Nanobody substitutions against a carboxypeptidase regulatory-like domain

The target was a carboxypeptidase regulatory-like domain-containing protein from Bdellovibrionota.

Target sequence: MKFVLFLLLFTLGAHASDSTIEGKVSIPADCSKKAMVWLSLDKENYKERLLLMHTEVPQGGTYRFYVKPGNYQVRASDESGCEFMKRVQVKGPQIENIQLVKK

Starting nanobody: QVQLQESGGGLVQAGGSLRLSCAASGNTSNIFDMGWYRQAPGKEREFVAGINFGWKKNYADSVKGRFTISRDNAKNTVYLQMNSLKPEDTAVYYCAVKLGLGSLSGGTPDYWGQGTQVTVSS

Predicted complex (target, then binder):
């Protein structure tokens, strides 16, 4: 399979210290049409929970963040007050689907 | 290390409207919650409205339906649209921010603005 050879060469040559967190964003019908998704450091001291990256994602859209291995919080919310939070430990590429819920 | 500059206060008649703005500058990289408190003469400072980085909004019961908070994340600016103003809305309005993933309505802000006077005449 020629595609497998390309993947192997890509991973061997990259020396990327970065990994990925990516996934699909599900927003219920009684929420908004889009959400803000953001990533911060997972620190006990809230003043150290630095915002690292963010993106707007429509219902059914996807997101991808390139990050170093480590501990993070993935959060999302919308204007209607629907939200999501998960602490993630990143060791390699990872799928984190986001399901907003009304609180 | 965060400076907050309010604008938009003033004198208005009951039933009128005002729009407050607050721009944050300095080390703004971990400002998640922005919002407004107010202090009427002889009263304690009270929460009015807050909005997080993901646009989730919270309001004090006394202003729901009349006030609308919004923010521009690119400008680090929060806005308060105040409609159907009443004399009891008269106060100094303070911009406030909380670092990290805290909530303004649930705790003490980390930084305050200098305040802007709103006066609603009957």
């Amino acid at each position: 399979m020629k595609f497998v050879l390309f993947l192997l060469l890509f991973t061997l040559g990259a020396h990327a210290s970065d990994s990925t967190i990516e996934g699909k964003v599900s927003i219920p019908a009684d929420c908004s049409k889009k959400a803000m998704v953001w990533l911060s450091l997972d620190k006990e001291n809230y003043k150290e929970r630095l915002l690292l990256m963010h993106t707007e994602v429509p219902q059914g859209g996807t997101y991808r963040f390139y990050v170093k291995p480590g501990n993070y919080q993935v959060r999302a919310s919308d204007e209607s007050g629907c939200e999501f939070m998960k602490r993630v430990q990143v060791k390699g590429p990872q799928i984190e689907n986001i399901q907003l819920v009304k609180k | 290390q965060v400076q907050l500059q309010e604008s938009g206060g003033g004198l208005v008649q009951a039933g009128g409207s005002l729009r407050l703005s607050c721009a944050a500058s300095g080390n703004t990289s971990n400002i998640f919650d922005m919002g407004w408190y107010r202090q009427a003469p002889g009263k304690e400072r009270e929460f009015v409205a807050g909005i997080n980085f993901g646009w989730k909004k919270n309001y004090a019961d006394s202003v729901k339906g009349r006030f609308t908070i919004s923010r521009d994340n690119a400008k680090n600016t929060v806005y308060l649209q105040m409609n159907s103003l009443k004399p009891e809305d008269t106060a100094v309005y303070y911009c406030a921010v909380k670092l990290g993933l805290g909530s303004l309505s649930g705790g003490t802000p980390d930084y305050w603005g200098q305040g802007t006077q709103v006066t609603v005449s009957s």

All structures and binding outcomes described here were computed predictions, not measurements.

1. The first mutant combined W55E in the nanobody's CDR2 with L101S in CDR3. The starting design had no reliable placement on the target, so the partners of Trp55 and Leu101 were unknown. Under these substitutions, predicted affinity went down. The mutant could not be placed reliably either, although the exchange of two hydrophobic side chains for polar ones may have removed useful packing surface.

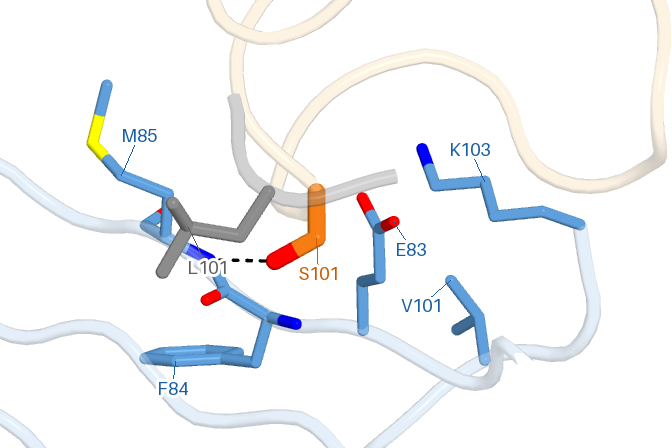
L101S near target Glu83, Phe84 and Met85, with the old binder laid onto the new pose and, as in every close-up, the old side chain gray, the new one orange and target residues blue. Here and below, any dashes link polar atoms that lie close in one sampled model; the text counts only contacts that most of the models share.

2. F32L trimmed an aromatic residue in CDR1, while G100R put a long, positive side chain into CDR3. Neither original residue had known contacts. The variant was dropped, as it was predicted to bind worse than the starting design. Its position remained uncertain, and the two effects could not be separated.

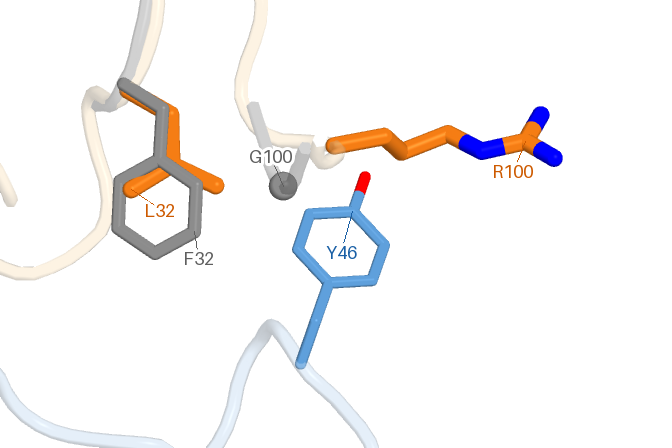
G100R and F32L with target Tyr46, the old binder overlaid on the new pose.

3. F32R replaced the same CDR1 ring with a charged group, and L99I moved a side-chain branch closer to the CDR3 backbone. What Phe32 and Leu99 touched was unresolved. By prediction, this mutant probably bound less strongly than the starting design. No dependable contacts emerged to explain the loss.

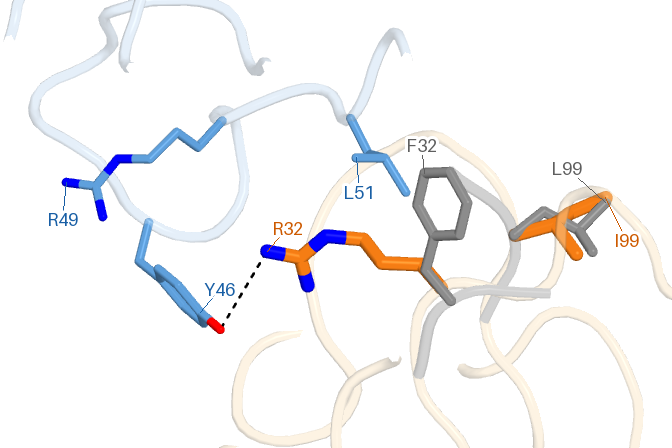
F32R and L99I with target Tyr46, Arg49 and Leu51, the old binder overlaid on the new pose.

4. G54D added a negative charge to CDR2, and D110K reversed a charge in CDR3, both at sites without assigned partners. The computed estimate was that the pair left binding about unchanged, so the starting design was retained. The binding mode was still unclear, and the substitutions could have been individually neutral or have offset each other.

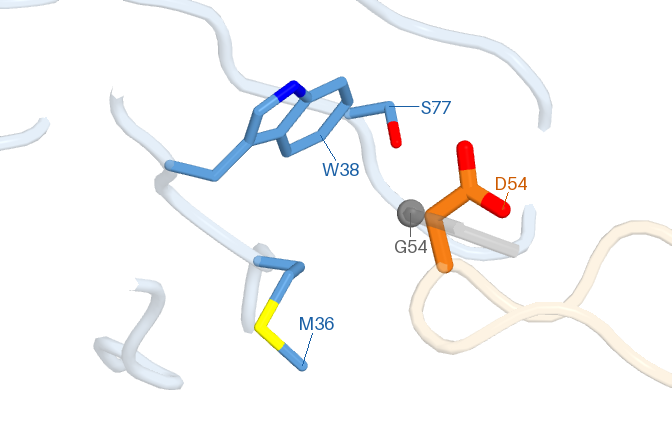
G54D with target Met36, Trp38 and Ser77.

5. N30S shortened a polar side chain in CDR1, and K56Y exchanged a CDR2 lysine for an aromatic residue. The contacts of Asn30 and Lys56 were undetermined. As a result of these substitutions, predicted affinity was lost. Without a trustworthy complex, no structural cause could be given.

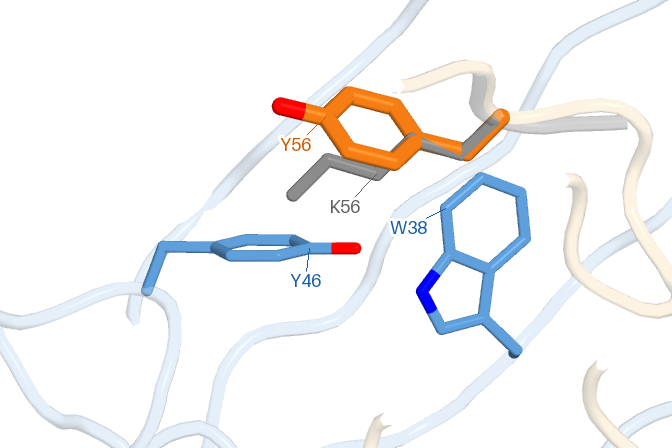
K56Y with target Trp38 and Tyr46, the old binder overlaid on the new pose.

6. L99R and D110R made CDR3 considerably more positive, replacing a leucine and an aspartate whose partners were unknown. Under this pair, modelled affinity fell. The nanobody again lacked a settled position, and nothing suggested that extra positive charge at these sites was useful.

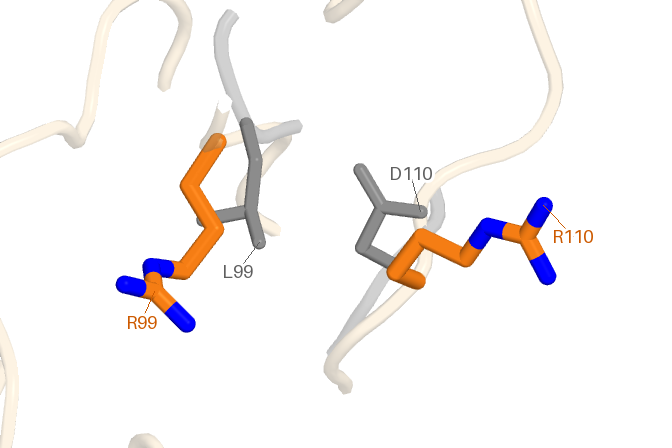
D110R and L99R, the old binder overlaid on the new pose, with no target residue close enough to be drawn.

7. F32V placed a small branched residue in CDR1, and G100Q placed a neutral amide in CDR3. Phe32 and Gly100 still had no defined contacts. This variant was discarded, being expected to bind worse than the starting design. Its placement was too doubtful to show which substitution mattered.

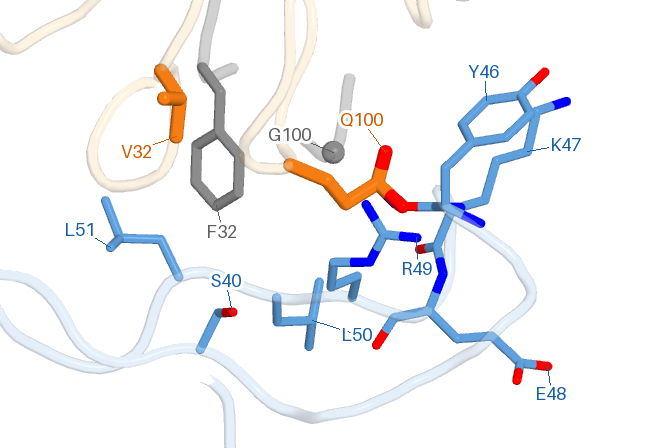
G100Q and F32V with target Ser40 and the stretch from Tyr46 to Leu51.

8. F32L and G100K changed the same two residues, with their unresolved contacts, to leucine and lysine. The mutant probably bound less strongly, according to the prediction, and gave no reliable complex. Every mutant lacking Phe32 had so far fared worse, which hinted that the ring was useful, but each had also carried a CDR3 substitution.

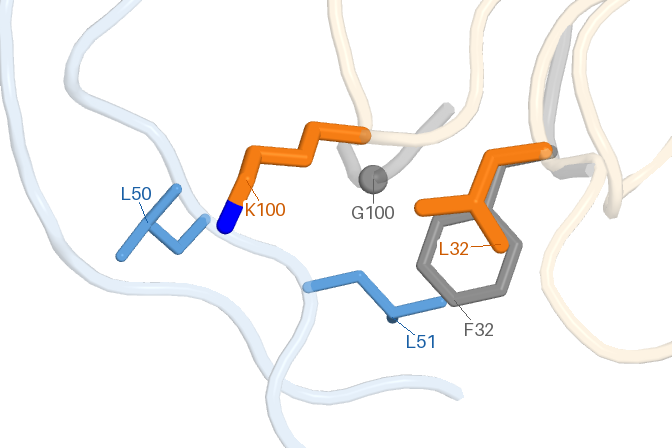
F32L and G100K with target Leu50 and Leu51, the old binder overlaid on the new pose.

9. F53I in CDR2 and L101M in CDR3 reshaped two hydrophobic residues whose partners were unknown. The prediction was that they strengthened binding greatly, and this mutant became the best design so far. The nanobody now had a well-defined position. Its Ile53 packed against Met36, Trp38 and His54 on the target's strands. Its Met101 lay against target Ser40, Arg49 and Arg75, and hydrogen-bonded to Arg49 backbone to backbone. Compact isoleucine may have fitted the strand surface better than phenylalanine, while flexible methionine could adapt to the long arginine side chains. Neither substitution was tested alone, so the gain belonged to the pair.

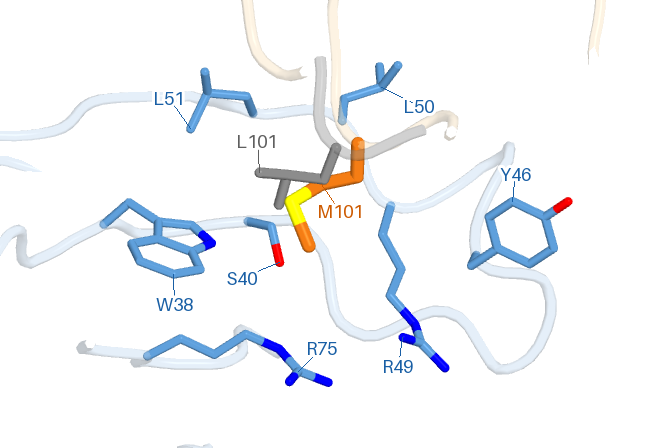
L101M among target residues including Ser40, Arg49 and Arg75, the old binder overlaid on the new pose.

10. S29H in CDR1 and G100S in CDR3 were added to that design. Ser29 had hydrogen-bonded through its backbone to target His54, while Gly100 had only grazed target Arg49 and Leu50. Under these substitutions, predicted affinity went up, and both were carried forward. His29 kept the bond to His54, as a backbone interaction would allow. Ser100 rested against target Lys47, and the neighbouring nanobody residue, Leu99, gained a main-chain hydrogen bond with the backbone of target Leu51. Replacing a flexible glycine may have steadied CDR3 along the target loop, although a contribution from His29 could not be excluded.

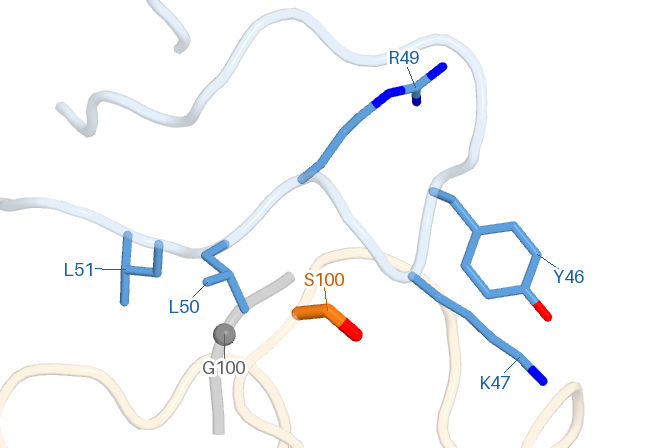
G100S with target Tyr46, Lys47, Arg49, Leu50 and Leu51.

11. I53W in CDR2 was combined with L99N and G106E in CDR3. Ile53 had contacted target Met36, Trp38 and His54, while the backbones of Leu99 and Gly106 had hydrogen-bonded to target Leu51 and Tyr46, respectively. As a result of these substitutions, a great deal of predicted affinity was lost, and mutant 10 remained the best design so far. The nanobody could no longer be placed with confidence. Tryptophan may have been too bulky at position 53, consistent with the earlier gain when phenylalanine was removed, but either CDR3 substitution could also have done harm.

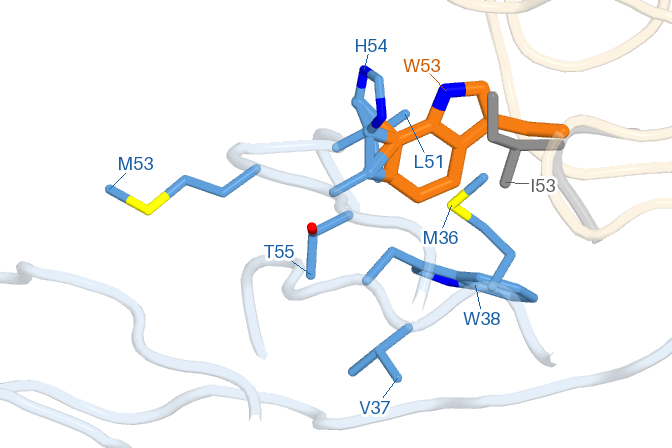
I53W among target residues including Met36, Trp38, Leu51 and His54.

12. D33E lengthened a CDR1 residue that had no persistent contact with the target, and G102D replaced a CDR3 glycine that only brushed target Tyr46. The variant was kept: it was predicted to bind better and became the best design so far. Glu33 still found no steady partner. Asp102, however, packed against Tyr46 and Lys47 in the target's helical segment and formed a backbone-to-backbone hydrogen bond with Tyr46. This made position 102 the more plausible source of the gain, although it was not isolated. A negative charge might suit the nearby lysine, but no salt bridge was identified.

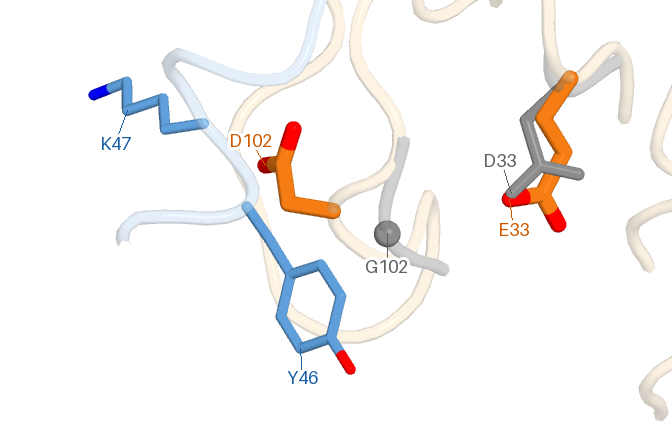
G102D and D33E with target Tyr46 and Lys47.

13. F32P in CDR1 was paired with S100Y in CDR3. Phe32 had lain against target Trp38 and Leu51, and Ser100 against target Lys47. In the prediction, this mutant probably bound less strongly than mutant 12, and it was set aside. Pro32 touched Leu51 but not Trp38, while Tyr100 reached target Tyr46 as well as Lys47. Nanobody Asn30 traded its bond to the Leu51 backbone for packing on that residue and a bond to target His54, and the backbone of nanobody Gly54 bonded to target Ser77. Meanwhile, CDR3 residues Leu99 and Met101 lost their backbone pairing with target Leu51 and Arg49. The added contacts apparently failed to make up for those lost.

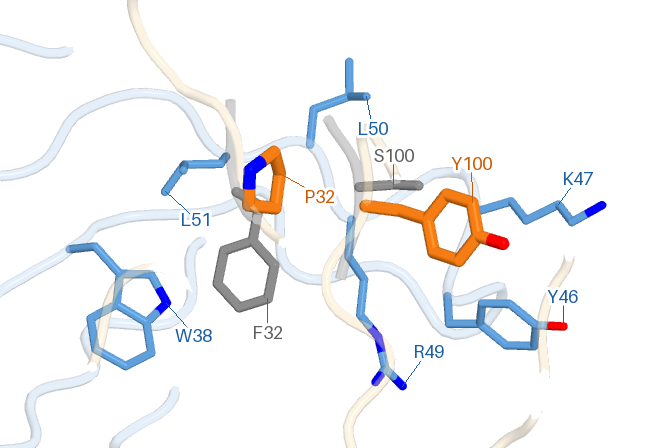
S100Y and F32P among target residues including Trp38, Tyr46, Lys47 and Leu51.

14. F32L, G54N and S100I altered all three CDRs. Phe32 had packed against target Trp38 and Leu51, and Ser100 against target Lys47, while Gly54 had made only glancing contact with target Met36, Trp38, Ser77 and Asp78. The computed estimate was that the combination weakened binding severely, and it was not retained. No reliable binding position survived. Loss of the aromatic ring, crowding at position 54 and a branched residue disturbing CDR3 were all possible causes.

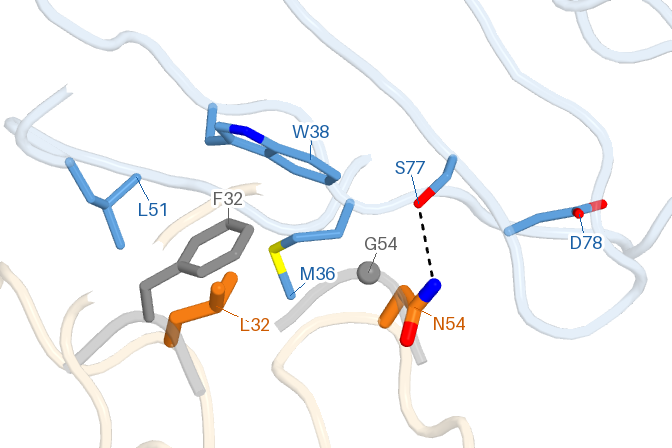
G54N and F32L with target Met36, Trp38, Leu51, Ser77 and Asp78.

15. N52D changed a CDR2 residue with no lasting target contact, and L99S changed the CDR3 residue whose backbone paired with target Leu51. As a result, predicted affinity was neither appreciably gained nor lost, and mutant 12 stayed the best design so far. Asp52 remained unengaged, and Ser99 preserved the backbone bond. Nanobody Met101 shifted its packing from target Arg75 to Ser40 and Leu51, and nanobody Asn30 lost its bond to the Leu51 backbone. The tolerance of serine suggested that position 99 met the target mainly through its main chain.

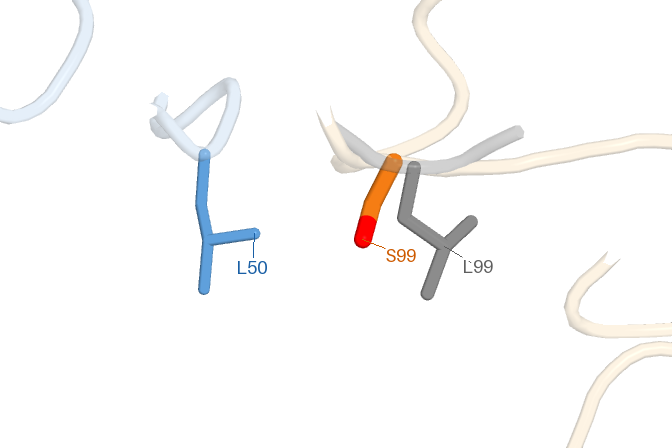
L99S with target Leu50.

16. F32Y added a hydroxyl to the CDR1 ring that contacted target Trp38 and Leu51. Alongside it, D102M replaced the CDR3 aspartate that packed against target Tyr46 and Lys47 and paired with the Tyr46 backbone. Under these substitutions, predicted affinity held roughly steady, and neither was carried forward. Both new residues kept their predecessors' packing partners. Met102 lacked the backbone bond, while nanobody Met101 gained contact with target Ser40. Either aromatic ring therefore seemed acceptable at position 32, and a negative charge at position 102 appeared dispensable, at least in this combination.

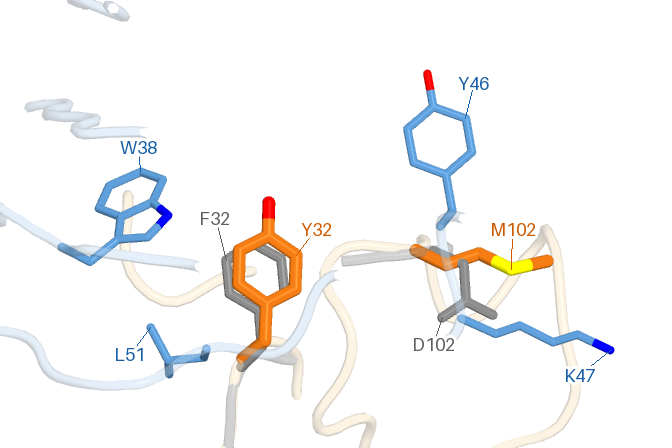
D102M and F32Y with target Trp38, Tyr46, Lys47 and Leu51.

17. L99F, S103R and G106T all lay in CDR3. Leu99 had paired with the backbone of target Leu51, whereas neither Ser103 nor, by this stage, Gly106 touched the target consistently. The variant was kept, as it was predicted to bind better than mutant 12. Phe99 made the same backbone bond, and Arg103 and Thr106 acquired no stable partners, so the contacts did not explain the gain. An effect on the shape or flexibility of the loop was possible.

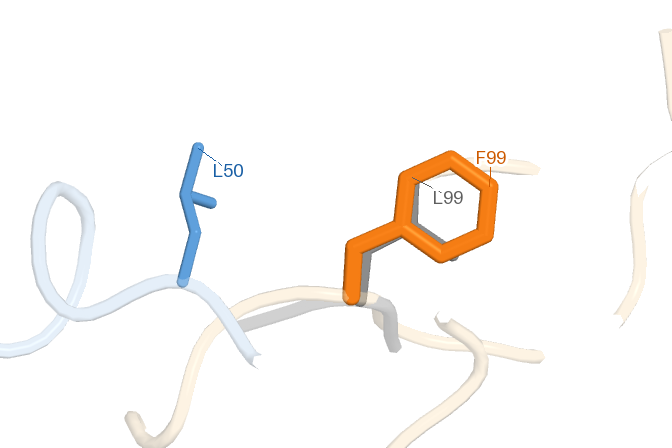
L99F with target Leu50.

Mutant 17 was the best design overall. It carried S29H, D33E, F53I, L99F, G100S, L101M, G102D, S103R and G106T, had a confidently modelled interface, and was predicted to bind far better than the starting nanobody.

Final nanobody: QVQLQESGGGLVQAGGSLRLSCAASGNTHNIFEMGWYRQAPGKEREFVAGINIGWKKNYADSVKGRFTISRDNAKNTVYLQMNSLKPEDTAVYYCAVKFSMDRLSTGTPDYWGQGTQVTVSS

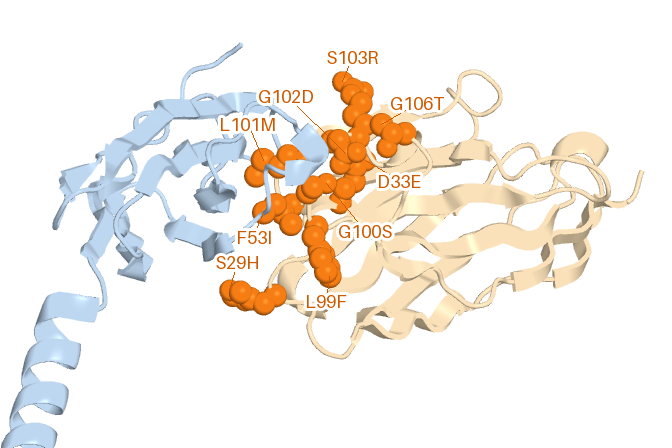
The whole final complex, with the target pale blue, the nanobody pale orange and the side chains that differ from the start as orange spheres.

Taken together, the predictions favored a binder that covered the target's strand surface around Met36 and Trp38 with well-fitted hydrophobic groups. Nanobody position 53 did best with a compact aliphatic residue, isoleucine, against target Met36, Trp38, Leu51 and His54. Position 32 suited phenylalanine or tyrosine, which reached both Trp38 and Leu51. Nanobody Trp55 extended this patch across target Met36, Asp78 and Glu79, and framework Asn73 also met Met36.

The predictions also favored hydrogen bonding along the target from Tyr46 to His54. CDR3 positions 99, 101 and 102 paired backbone to backbone with target Leu51, Arg49 and Tyr46, respectively. In CDR1, the Asn30 side chain bonded to the backbone of target Leu51 and Leu52, and the His29 backbone to target His54. The preferred CDR3 had a small serine at 100 beside target Lys47, a flexible methionine at 101 against Arg49, and a side chain at 102, aspartate or methionine, able to pack against Tyr46 and Lys47. Position 99 kept its backbone bond with leucine, serine or phenylalanine.

Because substitutions always came in groups, the cautions were tentative. The predictions disfavored designs with a nonaromatic residue at nanobody position 32, a bulky aromatic at 53, a large side chain at 100, or polar replacements at both 55 and 101, as well as extra packing gained at the expense of the backbone pairing between CDR3 and the target.